# Nanobody substitutions against a Rhodococcus RES domain-containing protein

A lone tryptophan marks this site on a RES domain-containing protein from Rhodococcus. It lies on a strand, near helices that present valines and leucines and loops that carry glutamates and histidines.

Target sequence: MGAYNGNSANIDTIAAGTPVWRVHWTSSAYRPNVFNRSNIAPWVDARTLDTRTSALPVQGRFEPVHDRAVCPGGAALGGYLYLGLSVGAVVAEGILRGQDIPPDLIIRKRLLAGKSLAQLVLDDDVEVAVLDGQRNLIRLGQDASLTACTWRDYGKTRRIATDILTNTPAAHGLRYECRHGRNELALMLIDGRAVPALTVVRSAPLEHPSGTSAPVTPADGPGMR

Starting nanobody: QVQLQESGGGLVQPGGSLRLSCAASGSLSNALAVGWYRQAPGKQREPVAISISSGAIFYAEPVKGRFTISRDNAQNKVYLQMNSLKPEDTAVYYCWLVSYSSLRESWGQGTQVTVSS

Folding the sequences together gives this model.
Amino acid sequence: MGAYNGNSANIDTIAAGTPVWRVHWTSSAYRPNVFNRSNIAPWVDARTLDTRTSALPVQGRFEPVHDRAVCPGGAALGGYLYLGLSVGAVVAEGILRGQDIPPDLIIRKRLLAGKSLAQLVLDDDVEVAVLDGQRNLIRLGQDASLTACTWRDYGKTRRIATDILTNTPAAHGLRYECRHGRNELALMLIDGRAVPALTVVRSAPLEHPSGTSAPVTPADGPGMR
Amino acid sequence: QVQLQESGGGLVQPGGSLRLSCAASGSLSNALAVGWYRQAPGKQREPVAISISSGAIFYAEPVKGRFTISRDNAQNKVYLQMNSLKPEDTAVYYCWLVSYSSLRESWGQGTQVTVSS
């Protein structure tokens, strides 16, 4: 994973009325359109791009880094919300969280336990920094490893994403390709600028309704509430 | 990877009906989600109707009340009943599936629906 070159990202507009999707805990006290301000990414090693100090499974790929010593502009980005532009994107990103696909089907179904799929819509146009496609990544001095690396590199990806957003002041988030599939696009929106407005259309459990209820709000996981 | 094959598209007049069918090569009981997307000329592909394994169904707002998704797990088929068709429903319709096996999307090749007088 290369060093970020400081360029602003290309911007694209996601139109009002665009459906977006989210996986969330069924029993969550937070509605699926509420930005996460309580699970801000922990420290990234300011002196090295070392995977040992930053990549915990509970922290996501692109969450803003608020430590001023590491990312001076990061705290101004505020909180975050992960969304998928397709159901496939949000299932892959919301359930797998950088893990390999388990060989045992029972284990895969357990990953769905207590989780719901939410259908949302954007109420207004949202401008996003574009990290999908090779040309957009090359502009930033980056390559596919930014969006395809495992959780071991998330300290690096969080710092790079924070700096990209800092240097792209018109953006209200990122759009990127999902790790587990080409052409499946995801969003990470921020609320420290104008707050993106989203309406929850419907939420329903992912597994059979007679299944076991999930525990209420486990410790804030990567991008999930 | 699950193979998907759509059928039932065609030309229909406004106000008419069509029923799309999708045959899956794998068991639908192993599908996390199955449904239909569509792509009109010059537009991005968009979700139309999605059935998830819990029994919940999601519809795009423009089709709600007019389209009905159903499935037959015994025959490994998914259907889209389209009533009260409008010219704006003209698109290529794609069968779509996310399996528990891969947790990745699978797509059919598409079937053309044209609503025109």
């Amino acid at each position: 994973m290369g060093a970020y070159n400081g360029n602003s990202a290309n911007i694209d507009t996601i139109a009002a009325g665009t459906p977006v999707w989210r996986v969330h805990w069924t029993s969550s006290a937070y509605r699926p359109n509420v930005f996460n301000r309580s699970n801000i990414a922990p420290w990234v090693d300011a002196r090295t791009l070392d995977t040992r100090t930053s990549a915990l499974p509970v922290q996501g790929r692109f969450e803003p880094v608020h430590d001023r010593a590491v990312c001076p502009g990061g705290a101004a980005l505020g909180g975050y919300l992960y969304l998928g532009l397709s159901v496939g994107a949000v299932v892959a990103e919301g359930i797998l969280r950088g893990q390999d696909i388990p060989p045992d089907l029972i284990i895969r179904k357990r990953l769905l336990a207590g989780k719901s799929l939410a259908q949302l819509v954007l109420d207004d146009d949202v401008e996003v920094a574009v990290l999908d496609g090779q040309r957009n990544l090359i502009r930033l001095g980056q390559d596919a490893s930014l969006t395809a690396c495992t959780w071991r590199d998330y300290g690096k990806t969080r710092r790079i994403a924070t700096d990209i957003l800092t240097n792209t002041p018109a953006a209200h988030g990122l759009r990127y390709e999902c790790r587990h599939g080409r052409n499946e696009l995801a969003l990470m929106l921020i609320d420290g600028r104008a707050v993106p407005a989203l309406t929850v259309v419907r939420s329903a459990p992912l597994e059979h309704p007679s299944g076991t209820s999930a525990p209420v709000t486990p410790a804030d996981g990567p991008g999930m509430r | 990877q699950v193979q998907l094959q759509e059928s039932g598209g065609g030309l229909v007049q406004p106000g008419g009906s069509l029923r799309l069918s999708c045959a899956a090569s794998g068991s639908l009981s192993n599908a996390l989600a199955v449904g239909w997307y569509r792509q009109a000329p010059g537009k991005q592909r968009e979700p139309v109707a999605i059935s998830i394994s819990s029994g919940a169904i999601f519809y795009a707002e423009p089709v709600k009340g007019r389209f009905t998704i159903s499935r037959d797990n015994a025959q490994n088929k998914v259907y889209l009943q389209m009533n009260s068709l409008k010219p704006e429903d003209t698109a290529v319709y794609y069968c779509w599936l996310v399996s528990y096996s891969s947790l990745r999307e699978s797509w059919g090749q598409g079937t053309q629906v044209t609503v025109s007088s």

Every structure and every effect on binding here is computed, not measured. Numbering runs sequentially along each chain and follows no antibody scheme.

At the start, the nanobody's framework residue P47 and CDR2 residues I50 and F58 rest against that tryptophan, target W21. CDR3 covers the target's helices around V87, V91 and L112.

## I52F/F58M/R104E

Flagging I52F/F58M/R104E: predicted to bind far more loosely than the starting design. Originally, binder I52 touches target L206, binder F58 lies against target W21, L117, Q119 and R202, and R104 in CDR3 hydrogen-bonds to the backbone of target H180. The variant has no reliable pose, so the effects of added bulk, a lost ring and a reversed charge cannot be separated.

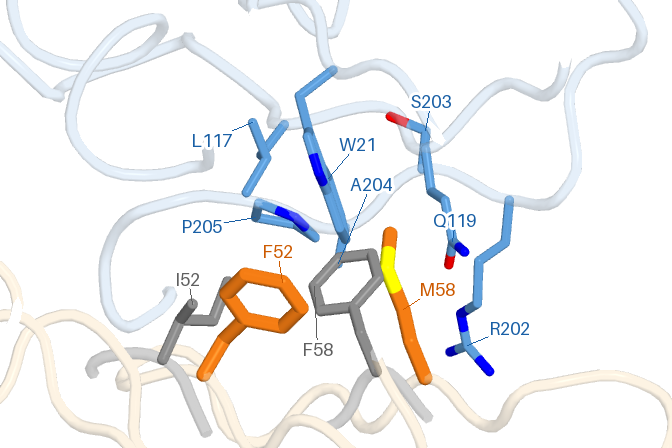
Binder F58M and I52F near target W21, L117, Q119 and R202, with old side chains gray, new ones orange and target residues blue. Only one of the repeated predictions is pictured each time, with dashes for its possible hydrogen bonds; some don't hold up in repeat predictions, and the text doesn't count them.

## S54L/Y59I/S102N

The bottom line on S54L/Y59I/S102N is much poorer predicted binding than the start. In the original CDR2, S54 hydrogen-bonds to the backbone of target P205, and the Y59 backbone bonds to target Q119. S102 in CDR3 only grazes target I101. Leucine lacks serine's hydroxyl, a possible cost, but the variant cannot be placed with confidence.

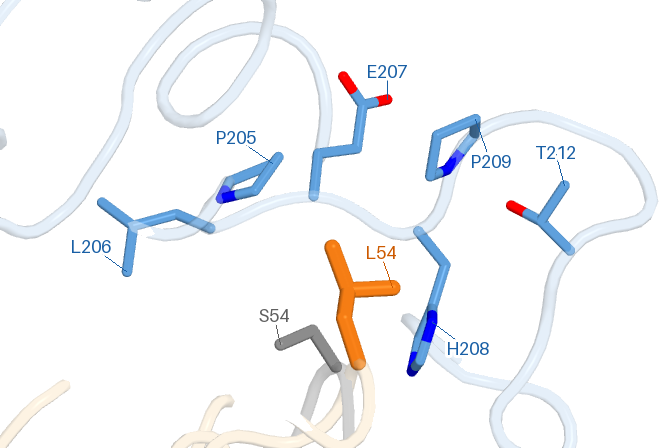
Binder S54L beside target P205, L206, E207, H208 and P209.

## I52L/E105I

Predicted affinity for I52L/E105I goes down from the start. Binder L52 keeps target L206 and adds target L117. In CDR3, I105 still touches target G88 and E184. It removes a negative charge from beside E184 but gives up glutamate's hydrogen bond to the G88 backbone. A nonpolar group may suit this polar spot poorly, though either substitution could be responsible.

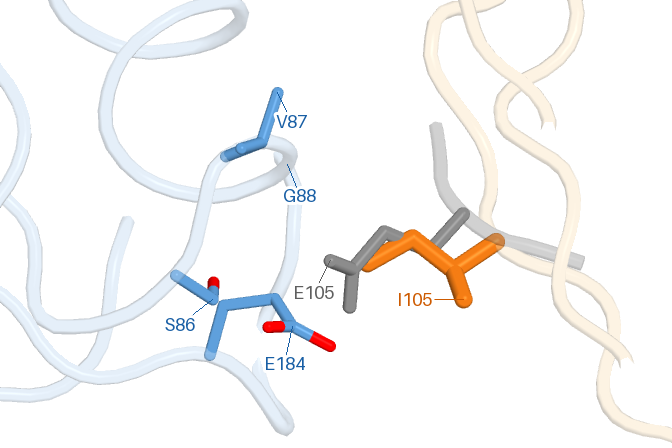
Binder E105I beside target S86, V87, G88 and E184.

## R104T

R104T is flagged as far looser than the start in the predictions. Arginine reaches from CDR3 to the backbone of target H180, whereas the short threonine finds no stable partner. The backbone bond from binder Y59 to target Q119 also disappears, suggesting that the arginine helps seat the whole nanobody.

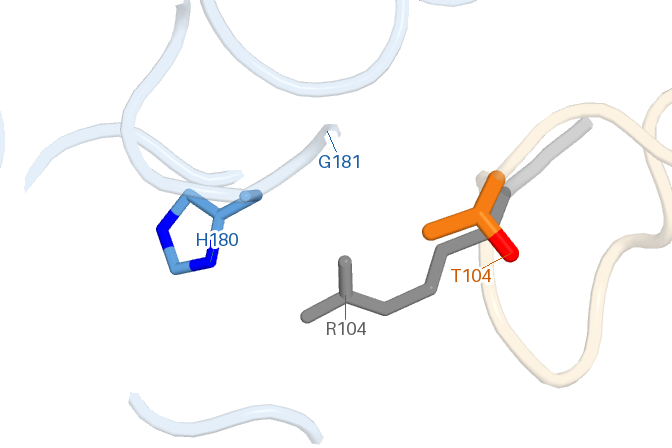
Binder R104T beside target H180 and G181.

## S102T

The bottom line on S102T is that predicted binding is essentially unaffected. This CDR3 position brushes target I101 as serine and target R108 as threonine, so it appears peripheral. Binder E105 loses its bond to the target G88 backbone without evident cost. The starting design remains the best design so far.

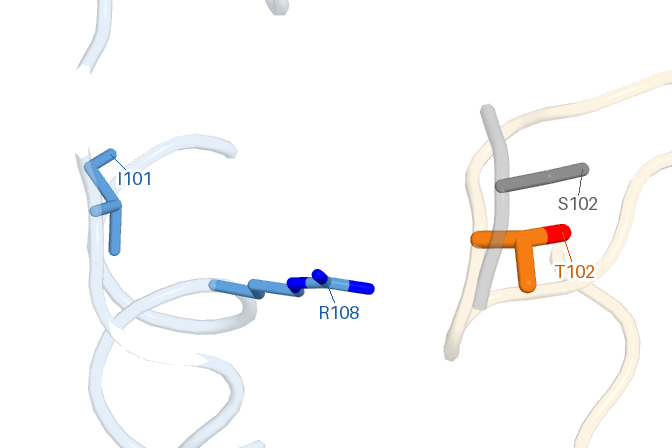
Binder S102T near target I101 and R108.

## L32A/F58V/V98G

Predicted affinity for L32A/F58V/V98G falls far below that of the start. All three side chains shrink. L32 in CDR1 normally meets target V91 and L112, binder F58 covers the patch around target W21, and V98 in CDR3 skims target G88. Lost hydrophobic packing is a plausible cause, but there is no trustworthy pose to confirm it.

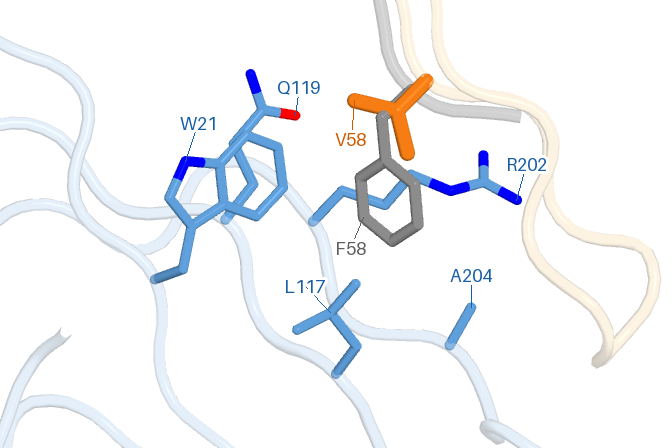
Binder F58V, with the variant laid onto the earlier design's pose, near target W21, L117, Q119 and R202.

## W96Y/E105T

Flagging W96Y/E105T: expected to bind more tightly than the start. In CDR3, Y96 retains tryptophan's packing against target V87 and adds hydrogen bonds to the backbone of target V87 and G88. Binder T105 gives up the bond to target G88 but still touches target E184, now without a like charge. Binder Y100 also gains contact with target E207. The new bonds, the charge relief or both may help. Both substitutions carry forward.

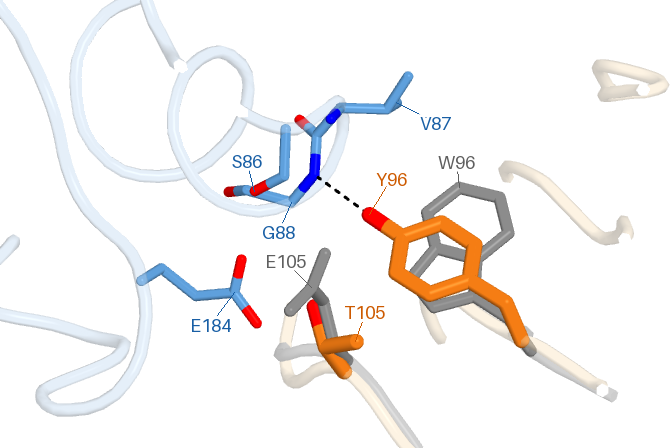
Binder E105T and W96Y beside target S86, V87, G88 and E184.

## S54T/F58L/Y96F

For S54T/F58L/Y96F, the verdict is much poorer predicted binding than the W96Y/E105T design. The binder loses the hydroxyl that bonds to target V87 and G88, loses its ring against target W21, and gains a methyl branch beside target P205. No dependable pose emerges, so the cause stays unresolved.

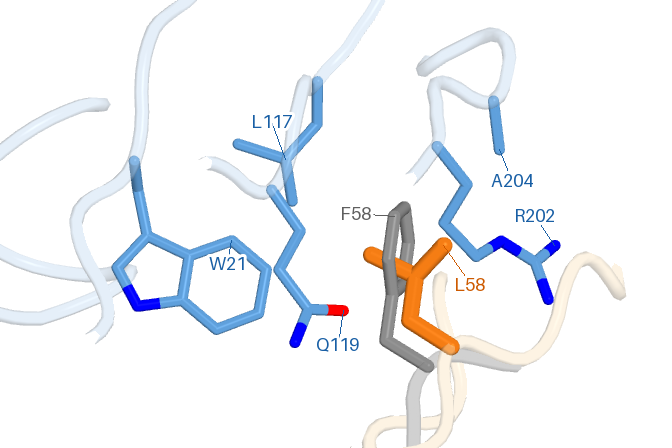
Binder F58L near target W21, L117, Q119 and R202.

## Y96E

Predicted affinity for Y96E goes up relative to the best design so far. Glutamate keeps a hydrogen bond to the target G88 backbone, drops the contacts with target V87, and sits near the like charge of target E184. These local changes do not explain the gain.

Elsewhere, binder V98, L103 and T105 gain packing against target V91, R108 and G88, respectively. Removing the ring may let CDR3 settle closer. The best design so far now carries E96 and T105.

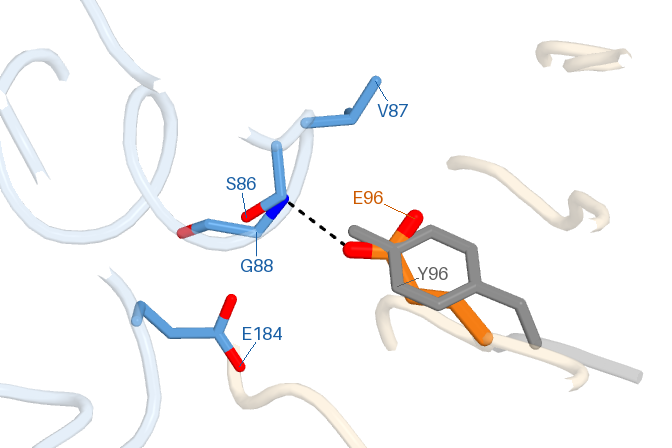
Binder Y96E beside target S86, V87, G88 and E184.

## Y59E/V98R

Y59E/V98R is flagged as far looser, by prediction, than the best design so far. Binder position 59 loses its backbone bond to target Q119. Position 98 leaves target V87 and V91 for target G88 and A92, and a long, charged arginine probably fits this nonpolar patch poorly. Despite some new contacts elsewhere, binder I50 loses target W21, and binder Y100 and S101 lose bonds to target E207 and R108. Neither substitution is kept.

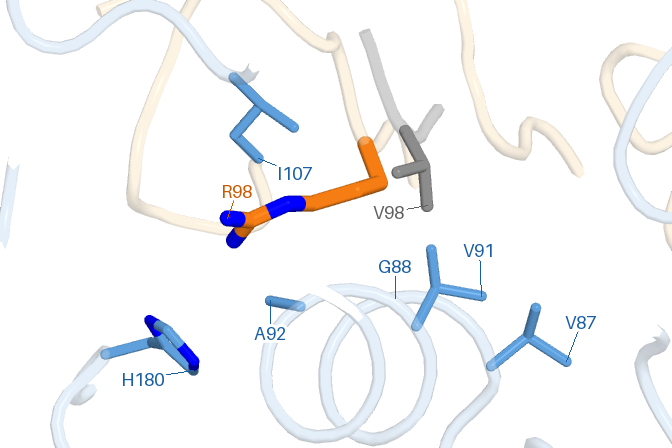
Binder V98R near target V87, G88, V91 and A92.

## F58Y

The bottom line on F58Y is predicted binding about equal to that of the best design so far. Tyrosine preserves the packing against target W21, L117, Q119 and R202 and adds a hydrogen bond to the L117 backbone. The shared ring seems to be what matters, perhaps because the new bond only repays the hydroxyl's lost contact with water. F58 stays.

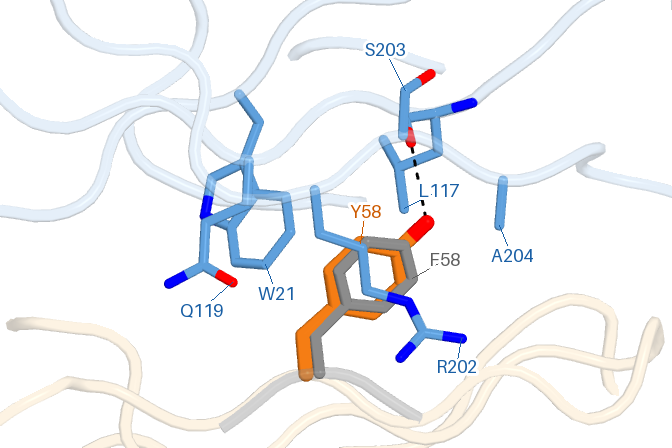
Binder F58Y among target W21, L117, Q119 and R202.

## I52F/S54T/Y59F

Predicted affinity for I52F/S54T/Y59F drops sharply against the best design so far. Binder F52 extends beyond target L117 to target W21 and V87, while binder T54 trades the bond to target P205 for contact with H208. Binder F59 loses target Q119, and binder S53, F58 and L32 lose target L206, L117 and L112, respectively. The larger residue at 52 may displace CDR2, although its effect is not isolated.

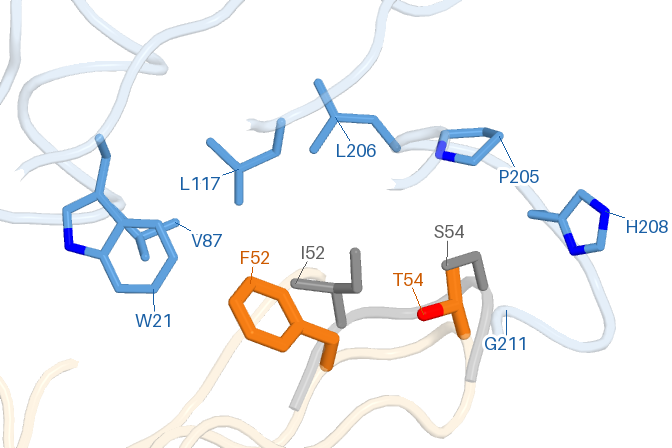
Binder I52F and S54T near target W21, V87, L117, P205 and H208.

## I52V/S54F

Flagging I52V/S54F: expected to be looser than the best design so far. The smaller binder V52 only grazes target L117. Binder F54 lies along target E207, H208 and P209 but cannot make serine's bond to P205. Binder S53 and Y100 also lose bonds to target L206 and E207. The added aromatic surface apparently fails to offset the losses.

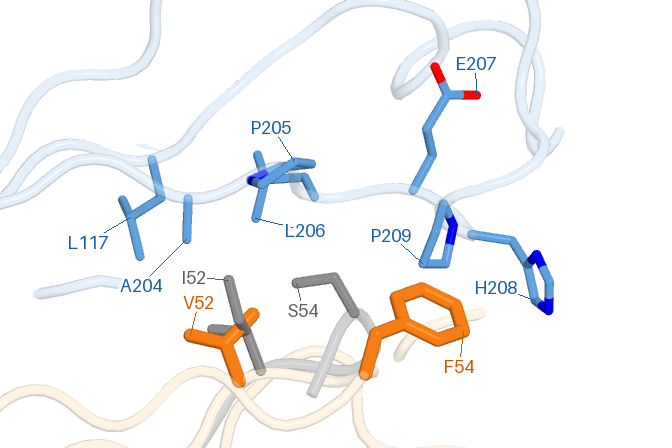
Binder S54F and I52V near target L117, P205, E207, H208 and P209.

## I50V/S53G/Y100F

For I50V/S53G/Y100F, the verdict is improved predicted binding over the best design so far. Binder V50 keeps target W21 and V87, while binder G53 gives up the bond to target L206. In CDR3, F100 loses tyrosine's bond to target E207 but nestles among target L105, R108, L112, H208 and P209, with its backbone bonding to R108. Binder L32 gains target V91. The broader packing of F100 may drive the gain, but the three substitutions are tested only together. All carry forward.

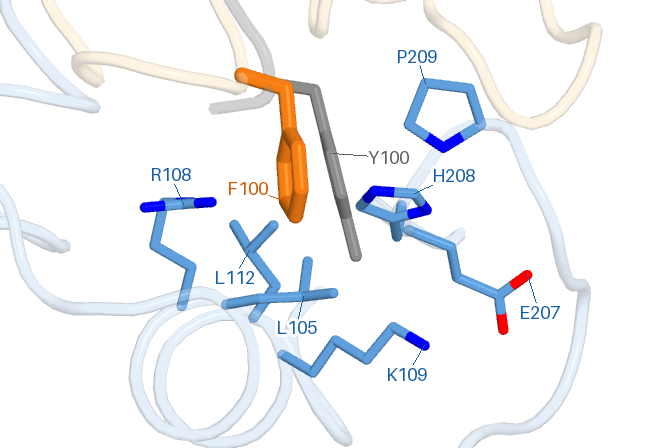
Binder Y100F among target L105, R108, L112, E207, H208 and P209.

## I50V/S53G/W96E/Y100F/E105T

These substitutions together give the best design overall, with a confidently modelled interface and predicted binding far better than at the start.

Final nanobody: QVQLQESGGGLVQPGGSLRLSCAASGSLSNALAVGWYRQAPGKQREPVAVSIGSGAIFYAEPVKGRFTISRDNAQNKVYLQMNSLKPEDTAVYYCELVSFSSLRTSWGQGTQVTVSS

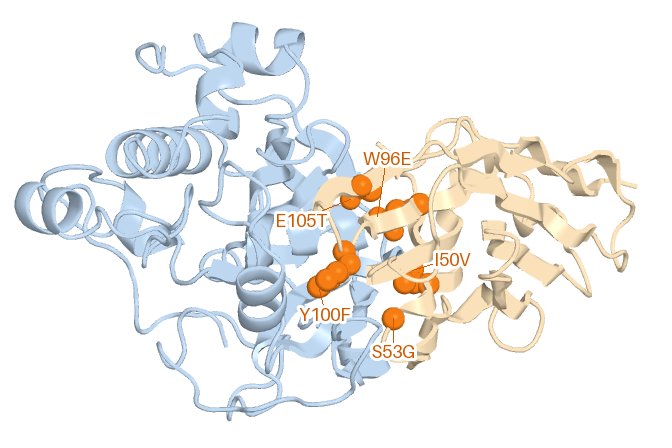
The whole final complex, with the target pale blue, the binder pale orange and the side chains that differ from the start as orange spheres.

## What this target wants from a binder

Around target W21, the predictions favor an aromatic ring at binder position 58, supported by nonpolar residues at 47 and 50. They also favor keeping I52, S54 and Y59, with the last two bonding to target P205 and Q119, although that evidence comes only from combined substitutions.

Along the target's helices, the predictions favor hydrophobic side chains at binder positions 32, 98, 100 and 103. Position 96 does best as a glutamate bonded to the target G88 backbone, with a neutral threonine at 105. Binder R104, reaching target H180, has the clearest single-substitution case for being retained.

The changes to avoid are shortening R104 and, less certainly, putting a nonaromatic residue at 58, extra bulk at 52 or 54, or arginine at 98. Additional hydrogen bonds do not automatically help: the one from Y58 brings no predicted gain, and the best design does without the hydroxyls of S53 and Y100.